Client: A tyrosine on a helix stands out in this site on dihydroneopterin aldolase from Candidatus Endolissoclinum faulkneri. How does my nanobody meet it?

The target sequence: MTEKTHFAEQNDTIESFYTVQISGLVVDFQIGIHNHEQGIRQRVRLDIAIDVSKPKGGFDDDYTRVYCYENIVNSVRALADYGHIRLVETLANRVAKICLTDVRAKRAKVTASKLDVSQDIESVGVKVVHNRHS

The starting nanobody: QVQLVESGGGLVQAGGSLRLSCAASGSIVERSTIGWYRQAPGKQRELVAAIFVKGNLNYADSVKGRFTLSRDNAKNTVYLQMNSLKPEDTAVYYCNVIELGEYWGQGTQVTVSS

Predicted complex (target, then binder):
Amino acid sequence: MTEKTHFAEQNDTIESFYTVQISGLVVDFQIGIHNHEQGIRQRVRLDIAIDVSKPKGGFDDDYTRVYCYENIVNSVRALADYGHIRLVETLANRVAKICLTDVRAKRAKVTASKLDVSQDIESVGVKVVHNRHS
Amino acid sequence: QVQLVESGGGLVQAGGSLRLSCAASGSIVERSTIGWYRQAPGKQRELVAAIFVKGNLNYADSVKGRFTLSRDNAKNTVYLQMNSLKPEDTAVYYCNVIELGEYWGQGTQVTVSS
């Protein structure tokens, strides 16, 4: 602990972050621009990474000090019930904005992948990056 | 498309209070992530307060303890109670349903005189 003890005082003054990850969240969306896509749902996989400010004084095994990923999952599922979204880019951008609704979040990276586009393509999608300071 | 309408702004002395309302034309408030934002002249729009779908609240540090966000699902309305107002709270205030995309109406002006 010698290095950590000597460095700990300076480390407490350095702002840092951690990353919350939601990997492989599959939700059925009404999505797409083509006629055959209207009135049906398709699987969309979301992979989400959120850079979040560390709480002052550490985590202390305290749920109230951490970014609640359940808020994001619940909001994404609610988004799927709002109706048809034409572009996967639109979906990805909306998910990223949801992630930044908590003021502790600095950056959200969202990959949205349509899983049902073609038998010979595993997925087609986009990745967006939103910064709180942009 | 559902629209949100902000109201309740005005001119108030420092230390005073205002309650802003955000009324929706549809039954969406219960199912939505709603944020109150503000923008002062020459500054970037900033998130002030938000409520997630399941009711979790978060506030910017600059307003914590002074502002309270509440939701009335029966009236499809969100409120921002602003107490102990300061001149630096002067801004146009907007509400936004995050899941429904980028809509920024005219907002409601709040002016706090010293």

Consultant: That is target Y82, contacted by binder I28 and R31 from CDR1 and L100 from CDR3. CDR2 reaches target N71 through A78, plus T101 through V103, while binder E102 forms a salt bridge with target K97. Numbering runs sequentially along each chain, without an antibody scheme. All structures and outcomes are computer predictions, unconfirmed by experiment. Each variant is built on the reference, the best design so far.

Client: What does I28L/S32G/N56V/E102K do?

Consultant: The calculation disfavors it. Binder L28 and V56 keep their contacts with target Y82 and N71, but the salt bridge disappears, as does binder N58's hydrogen bond to the target V103 backbone. Placing lysine near target K97 plausibly hurts, though the mutations are not separated.

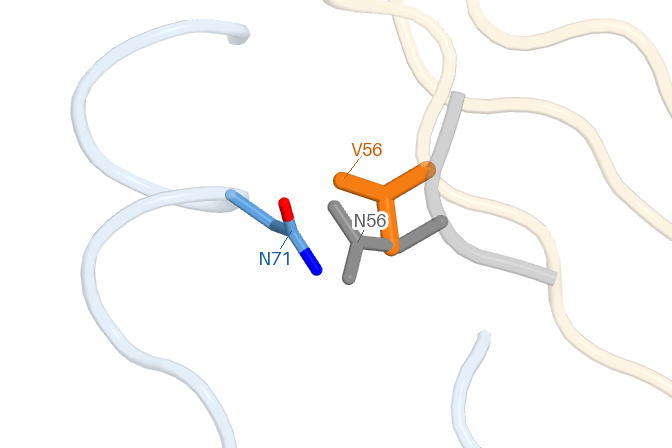
N56V beside target N71, with the old side chain gray, the new one orange and target residues blue. Each close-up shows one of several predicted models, with close polar atoms joined by dashes; a bond that most other predictions lack is treated as absent in the text.

Client: And N56R/E102S?

Consultant: It is strongly disfavored, and no reliable pose emerges. A long, charged arginine replaces the asparagine against target N71, and serine cannot form a salt bridge with target K97. Either could be responsible.

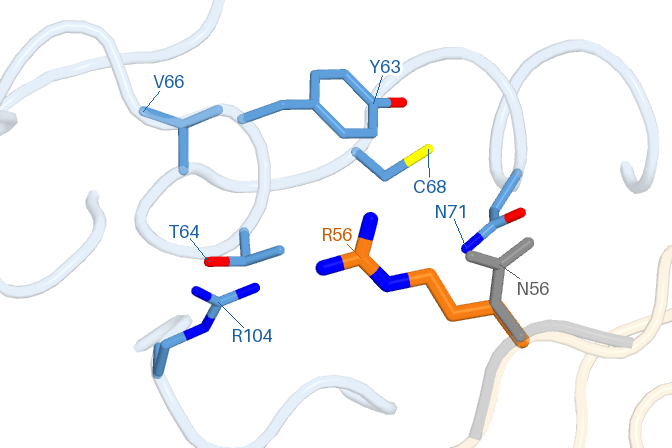
N56R with target residues including V66, C68 and N71.

Client: What about K54E/I98L?

Consultant: The calculation heavily disfavors this pair and cannot place it confidently. In the reference, binder K54 rests on target N74 and binder I98 on target K97. One mutation reverses a charge and the other moves a branch point, but those contacts do not explain so large a drop.

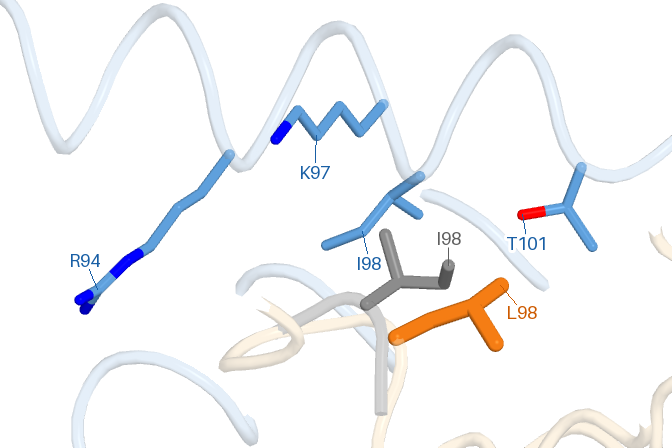
I98L among target R94, K97, I98 and T101.

Client: How does S32V/N56H/I98E/E99Q fare?

Consultant: It comes out about level, so the reference stays. Binder V32 now reaches target Y82, and H56 adds a hydrogen bond to target N71. Binder E98 forms a salt bridge with target K97 and a hydrogen bond with T101. Binder Q99 bonds to the target S75 backbone but gives up contact with target I98. The extra polar bonds may only repay the cost of stripping water from those groups.

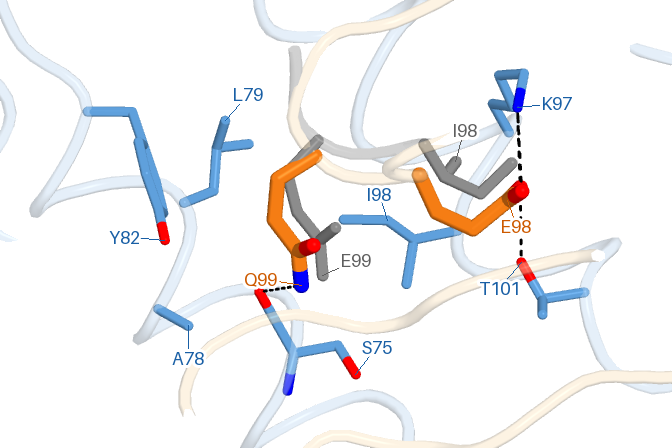
E99Q and I98E with target residues including S75, L79, K97 and T101.

Client: What happens with T33N/L100F?

Consultant: This variant is favored and becomes the reference. Binder N33 keeps the hydrogen bond to target S75. Binder F100 spreads across target L79, Y82 and R94, where leucine met only Y82. Binder R31 gains a bond to the target Y82 backbone, while binder E99 leaves target L79. The ring's broader coverage may help, but so may the asparagine.

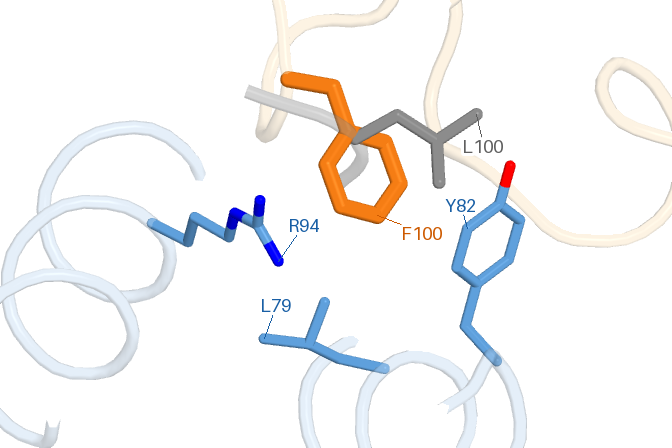
L100F against target L79, Y82 and R94.

Client: Suppose we add A50H/N56L?

Consultant: That is sharply disfavored, with no trustworthy pose. Binder A50 only grazes target T101, and histidine may be too large for the gap. Leucine also cannot make the hydrogen bond that binder N56 has with target N71 in this reference.

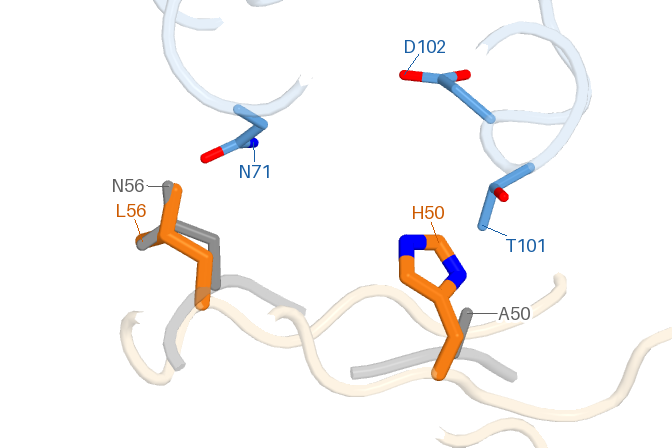
N56L and A50H near target N71, T101 and D102.

Client: What is the effect of V29I/F52Y?

Consultant: The calculation favors it, and both mutations carry forward. Binder Y52 still lies against target N71 and T101, and its hydroxyl offers a likely source for the new hydrogen bond to the target D102 backbone. Position 29 has no lasting target contact before or after, though an indirect effect on CDR1 is possible.

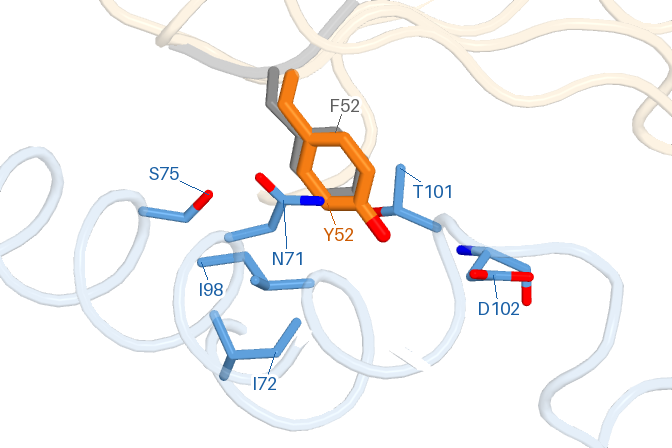
F52Y with target residues including N71, T101 and D102.

Client: And I28N/N33A/Y52R/E99G?

Consultant: It is disfavored by a wide margin and yields no dependable pose. The mutations remove a hydrophobic partner for target Y82, the side chain bonding to target S75 and T101, the ring against target N71, and a contact with target I98. With so much changed, no single loss can be blamed.

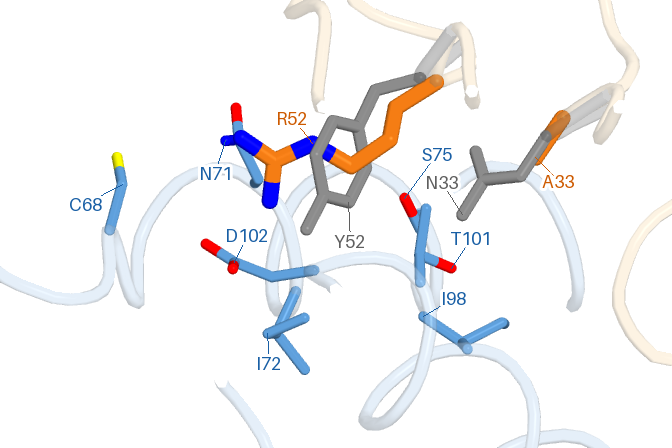
Y52R and N33A overlaid on the reference pose, near target N71, S75 and T101.

Client: How about I34T/Y52F/F100L/E102D?

Consultant: This one is favored, giving a new reference. Binder D102 forms a salt bridge with target K97, which E102 was no longer holding. Binder F52 loses the backbone bond but adds target I72 to its contacts, and binder L100 keeps target Y82 and R94 while releasing L79. Binder N56 loses its bond to target N71, and position 34 stays out of contact. The restored charge pair is a plausible contributor, and evidently neither the hydroxyl at 52 nor the ring at 100 is essential.

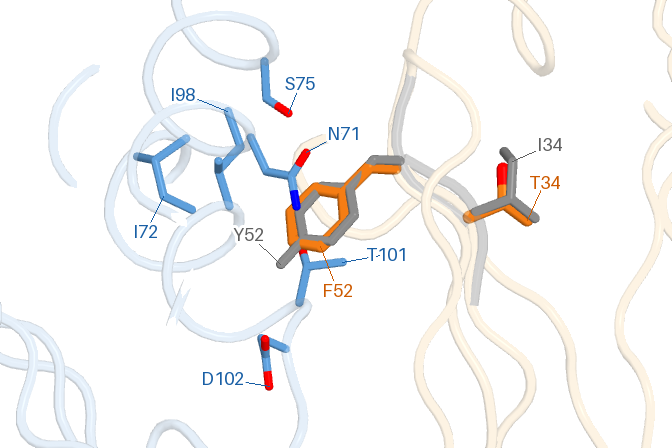
Y52F and I34T, with target residues including N71, I72 and T101.

Client: What does Y59F/E99S give?

Consultant: A variant the calculation disfavors. Binder position 59 just brushes target V103 either way. Binder S99 touches target Y82 in place of glutamate's contacts with target R94 and I98. Binder N33 also loses target T101, and binder L100 loses target R94. Despite new contacts elsewhere, serine may be too short to support this part of the interface.

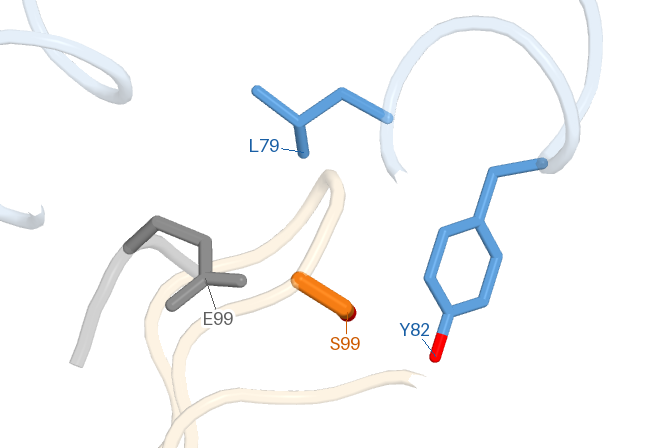
E99S near target L79 and Y82, with the old binder overlaid on the new pose.

Client: What about R31Y/F52L?

Consultant: The pair is strongly disfavored, leaving the pose uncertain. Binder R31 lies against target Y82 in the reference, and F52 spans target N71, I72 and T101. Leucine may be unable to cover that surface as a flat ring does, although the tyrosine could also be at fault.

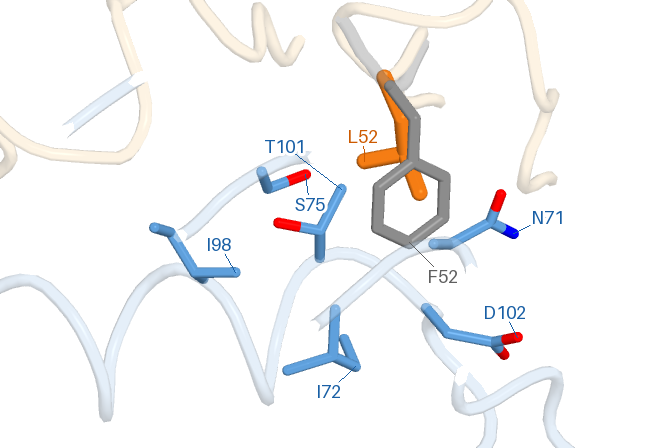
F52L overlaid on the reference pose, near target N71, I72 and T101.

Client: And I28N/N33T?

Consultant: The calculation disfavors that too. Binder N28 scarcely reaches target Y82, where isoleucine made a hydrophobic contact. Binder T33 still touches target T101 but bonds to neither it nor S75. Binder E99 also loses target R94 and I98 as neighboring contacts shift. Asparagine's amide, able to both donate and accept hydrogen bonds, seems better suited to position 33.

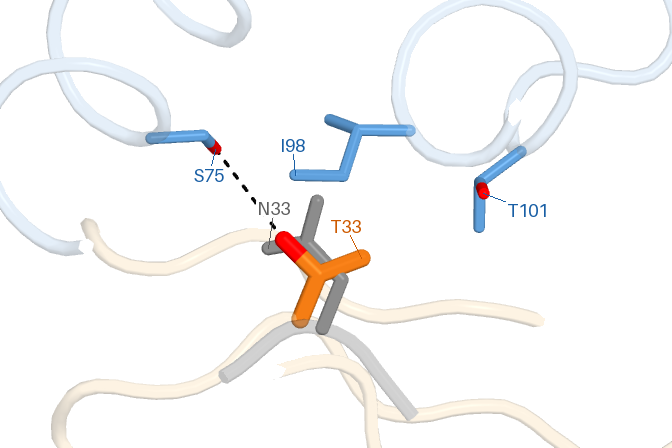
N33T beside target S75, I98 and T101.

Client: How does I28L/Y59D/E99R/L100F compare?

Consultant: It is heavily disfavored, with no convincing pose. Binder R99 would bring positive charge toward target R94, and D59 puts a charge near target V103. Phenylalanine at 100 has appeared in favored variants, so it is a less obvious suspect, though its neighbors differ here.

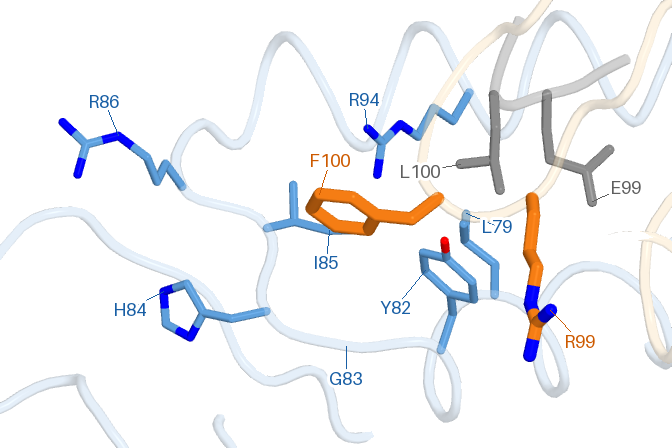
E99R and L100F overlaid on the reference pose, near target L79, Y82 and R94.

Client: What comes of I28V/N33T/V53I/N58T?

Consultant: It is disfavored by the calculation. Binder V28 keeps target Y82, but T33 retains only the bond to target S75. Binder I53 moves from target S75 and A78 to N74, which binder K54 no longer touches. Binder T58 keeps the backbone bond to target V103 and loses the one to T101. Both hydrogen bonds to target T101 are therefore gone, which may outweigh the new ones from binder S32 and E99.

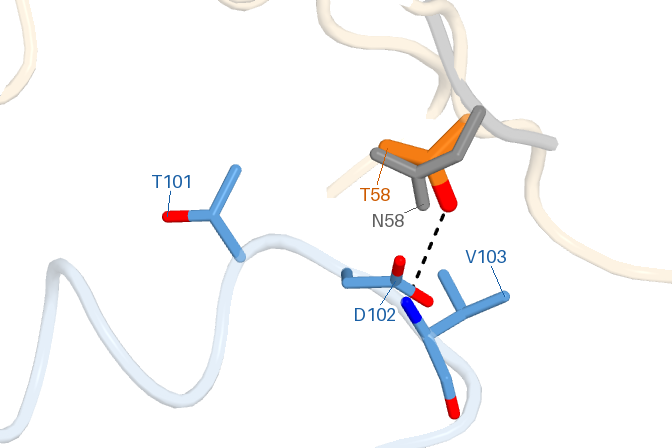
N58T beside target T101, D102 and V103.

Client: And I28P/A50N?

Consultant: The calculation disfavors it. Binder N50 adds a hydrogen bond to target T101, but binder N33 loses its hold on that residue, so the gain looks like an exchange. Binder P28 and R31 both lose target Y82, perhaps because proline reshapes CDR1.

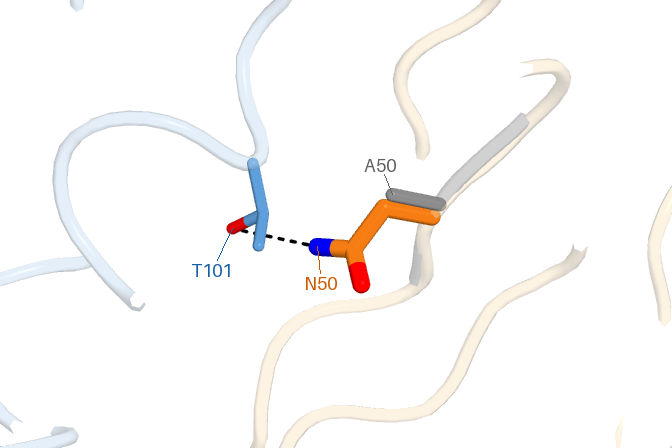
A50N beside target T101.

Client: Which design comes out best overall?

Consultant: The reference carrying V29I/T33N/I34T/E102D, with positions 52 and 100 back at their starting residues. The calculation strongly favors it over the start, and its predicted interface is confident.

Its sequence: QVQLVESGGGLVQAGGSLRLSCAASGSIIERSNTGWYRQAPGKQRELVAAIFVKGNLNYADSVKGRFTLSRDNAKNTVYLQMNSLKPEDTAVYYCNVIELGDYWGQGTQVTVSS

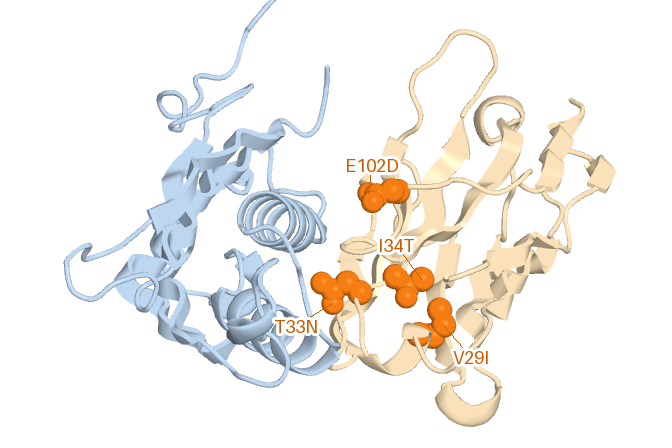
The final complex, with the target pale blue, the binder pale orange and side chains that differ from the start as orange spheres.

Client: So what does this target want from a binder?

Consultant: The predictions favor covering target Y82 with a hydrophobic side chain at binder 28, arginine at 31, and leucine or phenylalanine at 100. Around target T101, they favor asparagine at binder 33, also bonding to target S75, a small residue at 50, and asparagine at 58 for the target backbone. Binder 52 suits an aromatic ring against target N71 and T101, with valine at 53 and a polar residue at 56 nearby. In CDR3, they favor glutamate at 99 against target R94 and I98, and aspartate at 102 pairing with target K97.

They point away from positive charge at binder 99 or 102, a nonaromatic residue at 52, more bulk at 50, and asparagine or proline at 28. Extra hydrogen bonds do not guarantee better predicted binding. Because every variant combines mutations, each preference for a single position remains an inference.